# Mutating a minibinder against RsmG

The target is the 16S rRNA (guanine(527)-N(7))-methyltransferase RsmG from *Mycoplasmopsis cynos*.

Target sequence: MTRPRNKLVIYEPIQKRVNFLNLVVHELNLNDYVEVIRTRAEEVKEKNLFDIVTARAVASIKELLMSSFHLVKLNGSMLLLKSTKFQEELNQAREILKLLKTEIKIIDMQNDFKHRNNKIIKIKKLRSTPLQFPFSWKEIKLINRKEQNVKN

Starting binder: MTKEEFEEAKAKIKSLSDNGGIPTALFLLYMVRAFSKSAKKLKIPIVPLGYKDDDYDEEDIAPFVEWIVNEQ

Modelled complex:
Amino acid sequence: MTRPRNKLVIYEPIQKRVNFLNLVVHELNLNDYVEVIRTRAEEVKEKNLFDIVTARAVASIKELLMSSFHLVKLNGSMLLLKSTKFQEELNQAREILKLLKTEIKIIDMQNDFKHRNNKIIKIKKLRSTPLQFPFSWKEIKLINRKEQNVKN
Amino acid sequence: MTKEEFEEAKAKIKSLSDNGGIPTALFLLYMVRAFSKSAKKLKIPIVPLGYKDDDYDEEDIAPFVEWIVNEQ
């Protein structure tokens, strides 16, 4: 196997975690497969970079779309692991999803041993994201606060 | 990578001290293992990781990663 075709890029904003991940990559000889970049995803201005975008975070589907969906290639997908609350998160993302052209599929994870009802939320990108994307976290927090106030 | 290499790598990661990076490193290890097992036409799967605070553990992540690599 002389040329790996798969590559994992990790965006990690915390320097100590970048240092740890780089140590792991070095110790396991994974340099050909893994690149660690110190950045927040929403600070990467380039669009349509990746076949698959996923996240290891508790951020909502709405927040991940706003901060990271611009990184998905046309016809690529955002893939998210979510628990039983995924439908509530999709409902809360409704207004952001209206700005996007996507195809959403819900895939059941078959993990019956542990009563885990995890779903994979596959969000396929059908058109380039509008110019508002990506949103900064300041903008995301502001929008969340406004939506909460309107429901009063 | 072999089963033995994977388990040694996993144990090494868990033995390292850090400020919350172990879950991300385990996710990375599972991705690389899944890449090495796939016989399918391969795309470059790329995983931007955002912020910390992950409620999902290794038993949630492993099948998710296998799905990502095998079901595209």

All structures and effects on binding are computed predictions, and none has been measured.

## 1. F35M

Within the binder, F35M leaves the predicted affinity about the same. F35, in helix 2, only grazes target K7, while methionine rests against target N6. Trading one small hydrophobic contact for another seems to matter little, and the starting design remains the baseline.

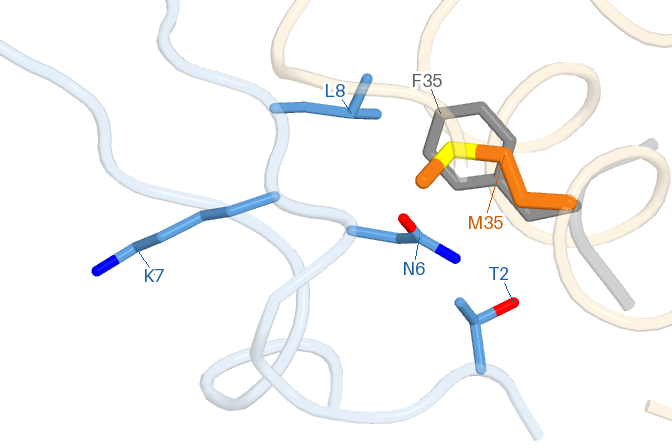
F35M near target N6, K7 and L8, with the old side chain gray, the new one orange and target residues blue. In every panel, a dashed line is a polar contact in that particular model; the discussion ignores those that don't recur across predictions.

## 2. L49E

The predicted effect of L49E on binding is strongly unfavorable. L49 sits in a loop against target A55, and with glutamate the model finds no reliable pose. A charge is probably costly in this nonpolar contact, so leucine stays.

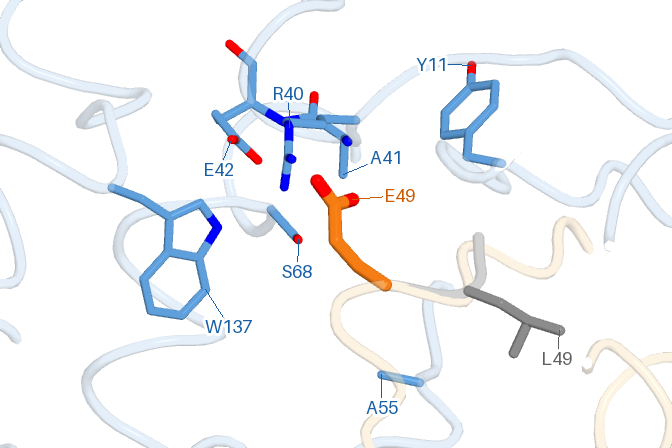
L49E, laid onto the earlier pose, near target Y11, A55 and W137.

## 3. D18E + F27I

Modelling D18E + F27I suggests poorer binding, with no dependable pose. Loop residue D18 has no consistent target contact, whereas F27 in helix 2 lies against target T54. Losing the ring's broad surface is a plausible cause, but the mutations are not separated. Neither is kept.

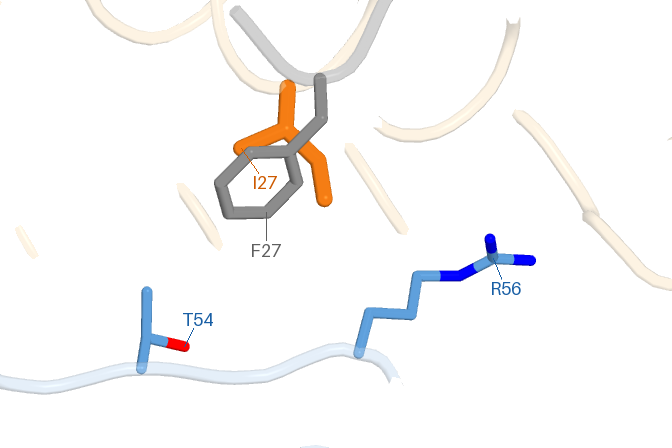
F27I beside target T54 and R56.

## 4. P48A

Assuming the binder acquires P48A, the complex is expected to be more stable. P48, in the binder's strand, only brushes target V9, Y11, T54 and A55. Alanine forms a backbone hydrogen bond with target Y11, and binder V47 gains one with target T54.

Proline lacks an amide hydrogen and restricts the backbone, so removing it probably lets the strand pair more fully with the target's strands. This variant becomes the baseline.

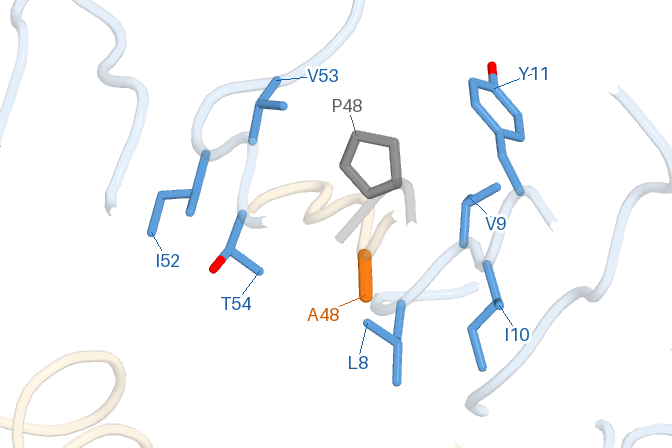
P48A near target V9, Y11 and T54.

## 5. I46V

The I46V change makes no clear difference to the computed affinity. Strand residue I46 touches target L8 and shares a backbone hydrogen bond with target V9. Valine keeps both, adding a backbone bond to target K7 and contact with target I52. Both side chains are β-branched and suit a strand, which may explain the tie. The baseline keeps isoleucine.

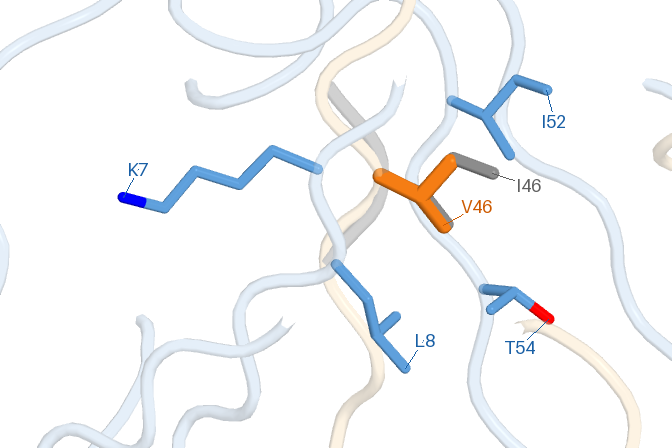
I46V among target K7, L8, I52 and T54.

## 6. I13V + P23E

For I13V + P23E, the predicted effect on binding is neutral. In helix 1, I13 covers target V24 and L28, but the shorter valine reaches only V24. In helix 2, glutamate turns P23's faint contact with target R56 into a salt bridge. The gain and loss may cancel, or both may be minor. The baseline stands.

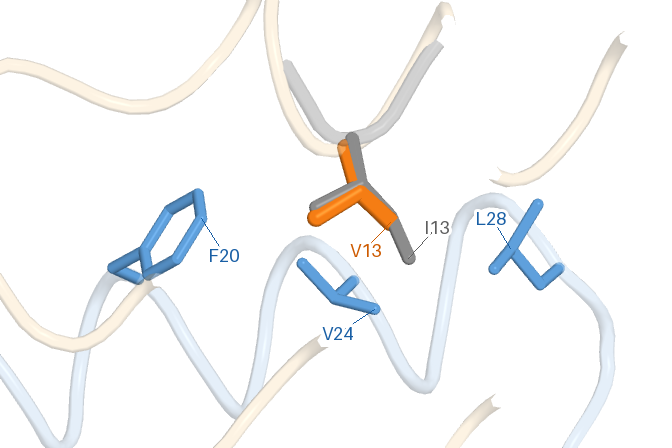
I13V facing target F20, V24 and L28.

## 7. I46L + F64H

Modelling I46L + F64H points to weaker binding. Leucine preserves the strand's contacts with target L8 and V9 and adds target I52. In helix 3, F64 nestles against target L79, L80, L81 and I120, of which histidine retains only L81 while hydrogen bonding to target T54. Binder W67 also loses target L79.

Thinner hydrophobic packing is the likelier cause, though this variant cannot isolate it. Both mutations are dropped.

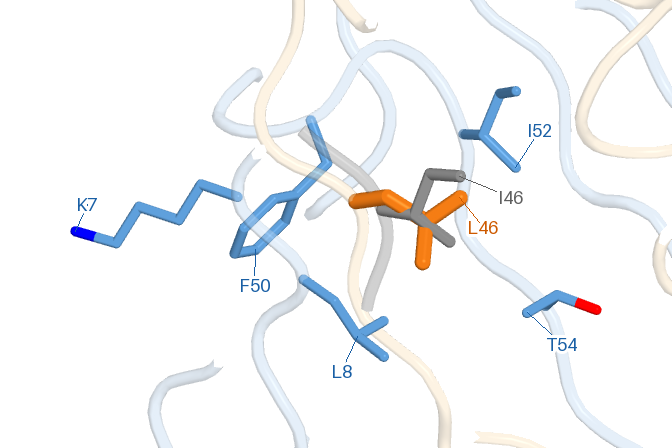
I46L among target L8, F50, I52 and T54.

## 8. I22F + I46V

With I22F + I46V, the complex is predicted to be about as stable as before. I22 in helix 2 leans on target F20, which the bulkier phenylalanine scarcely reaches. V46 repeats its contacts from variant 5. Binder S17 picks up target F20, perhaps compensating at that ring. The baseline is unchanged.

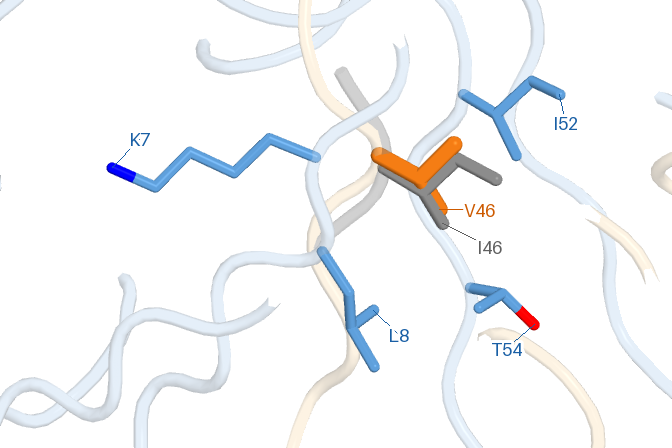
I46V beside target K7, L8, I52 and T54.

## 9. P45G + D60E

Together, P45G + D60E increase the predicted affinity. Strand residue P45 rests on target F50, while glycine instead makes backbone hydrogen bonds with target I52 and T54. Binder K43 gains a backbone bond with target D51, although binder L28 loses target L8. In helix 3, E60 keeps the aspartate's salt bridge with target R116 and hydrogen bond to target N118.

As with P48A, removing a proline appears to extend strand pairing, but a contribution from D60E cannot be excluded. Both enter the baseline.

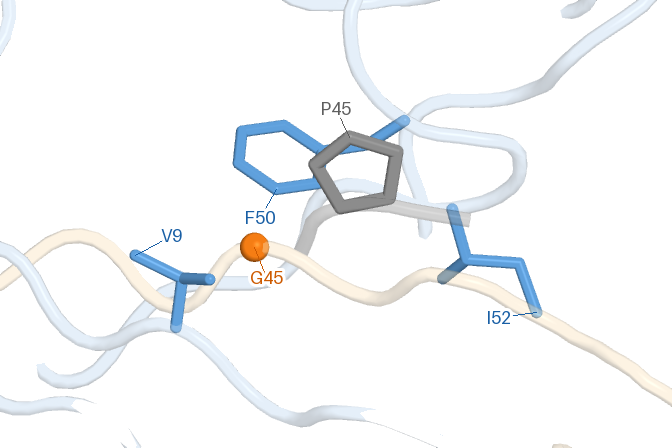
P45G, with the old binder laid onto the new pose, near target V9, F50 and I52.

## 10. L28H + E59M

The computed effect of L28H + E59M on binding is unfavorable. L28 in helix 2 contacts target I10 and V34. Histidine keeps I10 but trades V34 for target L21, which binder T24 loses. In helix 3, position 59 shifts from target F113 to K114.

A polar ring may fit the aliphatic patch poorly, and removing an acid near a target lysine could also cost something. Neither mutation is retained.

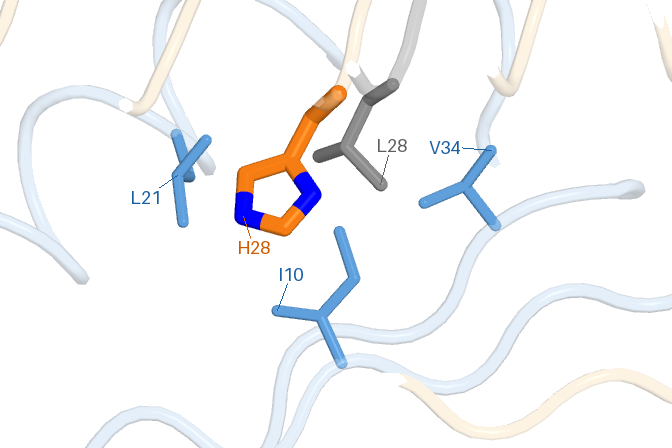
L28H among target I10, L21 and V34.

## 11. F64N

Modelling F64N suggests poorer binding. In this baseline, F64 touches target L79, L80, L81, M109 and I120, whereas asparagine reaches only M109. This single mutation shows that position 64 matters, probably because a small polar group leaves the hydrophobic patch unfilled. It also supports that reading of F64H. Phenylalanine stays.

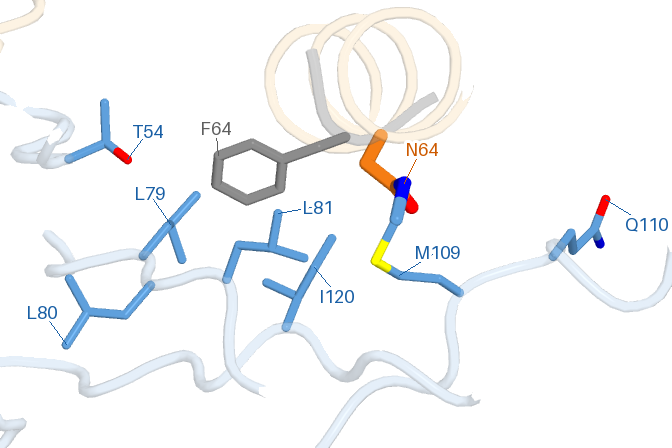
F64N near target L79, L80, L81, M109 and I120.

## 12. K12R + I22V

If the binder takes on K12R + I22V, the expected stability of the complex is essentially unchanged. Arginine in helix 1 keeps the lysine's salt bridge with target E27, with less packing against it. Valine still touches target F20. Both mutations conserve the chemistry of their sites, and neither is adopted.

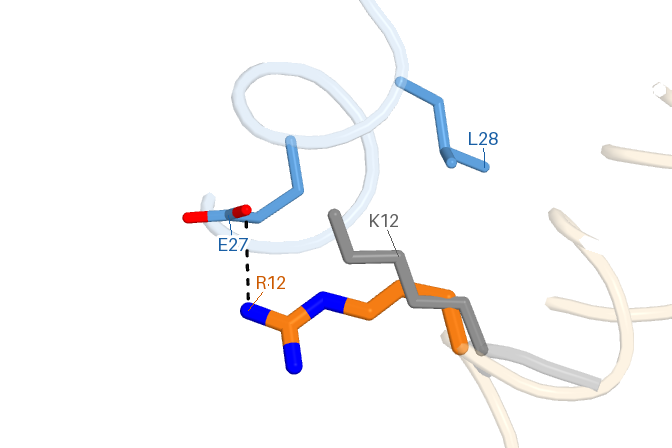
K12R beside target E27 and L28.

## 13. K43I + F64Y

K43I + F64Y does not appreciably alter the predicted affinity. In the strand, isoleucine keeps contact with target F50 and backbone bonds to target D51, but loses the bond to target I52. Tyrosine still covers target L80, L81 and I120, and hydrogen bonds to target T54 and the backbone of L79.

Unlike histidine or asparagine, it preserves much of the packing, which may be why its polar group is tolerated. The baseline holds.

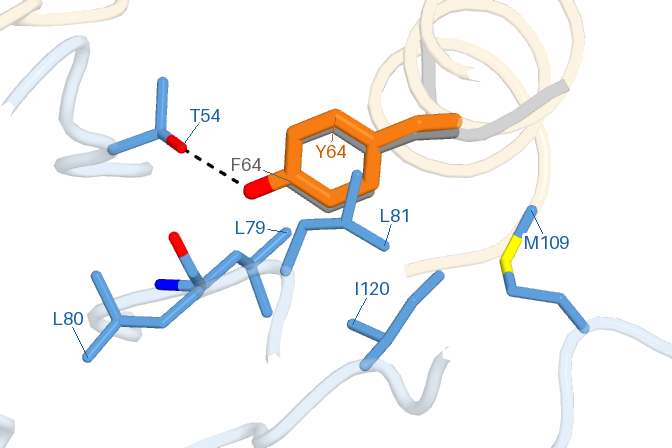
F64Y near target T54, L79, L80, L81 and I120.

## 14. V47Y

The modelled effect of V47Y on binding is negligible. Strand residue V47 touches target A41 and makes backbone bonds with target T54 and R56. Tyrosine keeps these, adds packing on target Y11 and R40, and hydrogen bonds to target E42. The contacts do not explain why these additions bring no gain. Valine stays.

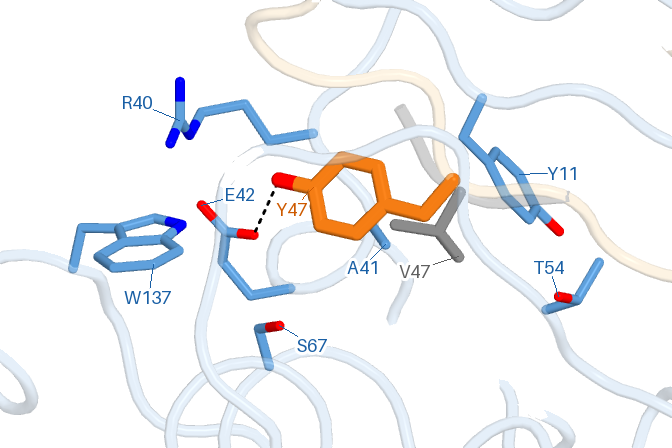
V47Y among target Y11, R40, A41 and E42.

## 15. G21S + I68L

Modelling G21S + I68L suggests similar binding. Loop residue G21 skims target F20 and L21, while serine settles against F20. In helix 3, leucine keeps I68's contacts with target I52 and L79 and adds target T54. These modest changes seem to be tolerated, and the baseline is unchanged.

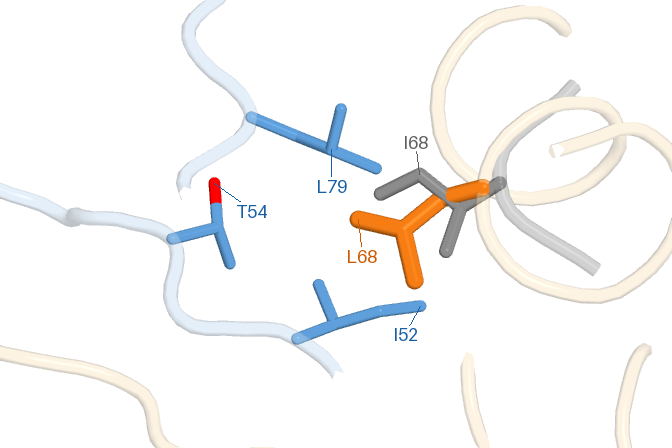
I68L against target I52, T54 and L79.

## 16. A9N + F35M

Assuming the binder acquires A9N + F35M, the complex is predicted to be more stable. In helix 1, asparagine touches target L28, as alanine does. F35 now contacts target N6 and L8, and methionine adds target K7. Binder K12 loses its salt bridge with target E27.

F35M alone is neutral in the starting design, so the gain could come from A9N, the combination, or methionine's fit in the altered interface. The contacts do not settle this. Both mutations are kept.

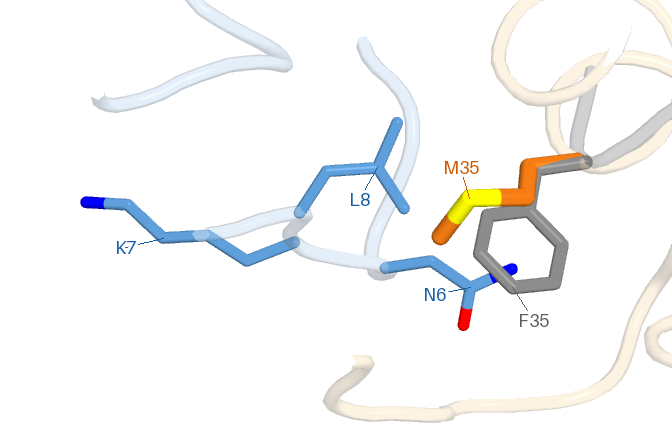
F35M against target N6, K7 and L8.

## What this target wants from a binder

The best design is variant 16, which carries A9N, F35M, P45G, P48A and D60E. It has a confidently modelled interface and is predicted to bind far better than the starting design.

Final binder: MTKEEFEENKAKIKSLSDNGGIPTALFLLYMVRAMSKSAKKLKIGIVALGYKDDDYDEEEIAPFVEWIVNEQ

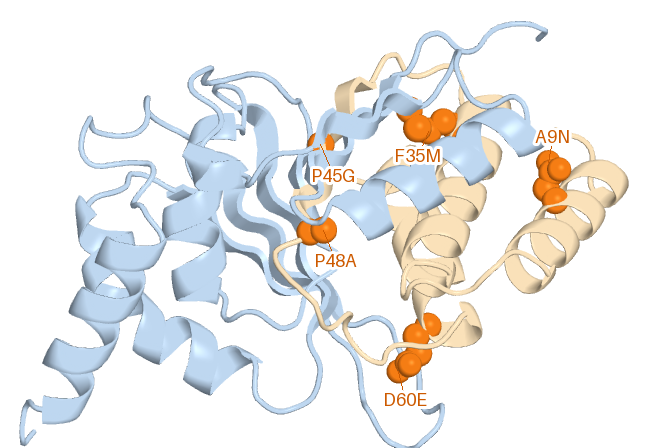
The final complex, with the target pale blue, the binder pale orange and side chains that differ from the start as orange spheres.

The predictions favor a binder strand, spanning residues 42–48, that pairs through its backbone with target K7, V9 and Y11 on one side and target D51, I52, T54 and R56 on the other. Alanine at 48 and glycine at 45 supply the amide hydrogens that proline lacks, although only P48A is tested alone. Valine at 46 and tyrosine at 47 are tolerated without benefit.

Hydrophobic side chains are favored around this strand. Binder position 64 suits phenylalanine or tyrosine against target L80, L81 and I120, with binder W67 and I68 covering target L79. Binder L49 ends up against target A57, L64 and W137. Binder I13, I22, F27, L28 and M35 cover further surface, including target L8, F20, V24 and T54.

Among charged contacts, an acid at binder position 60 pairs with target R116 in both the starting and final designs, while the salt bridge to target E27 appears dispensable.

The predictions argue against proline within the pairing strand, glutamate at 49 and a small polar residue at 64. F27I, L28H and F64H also merit caution, though each appears only in a double mutant.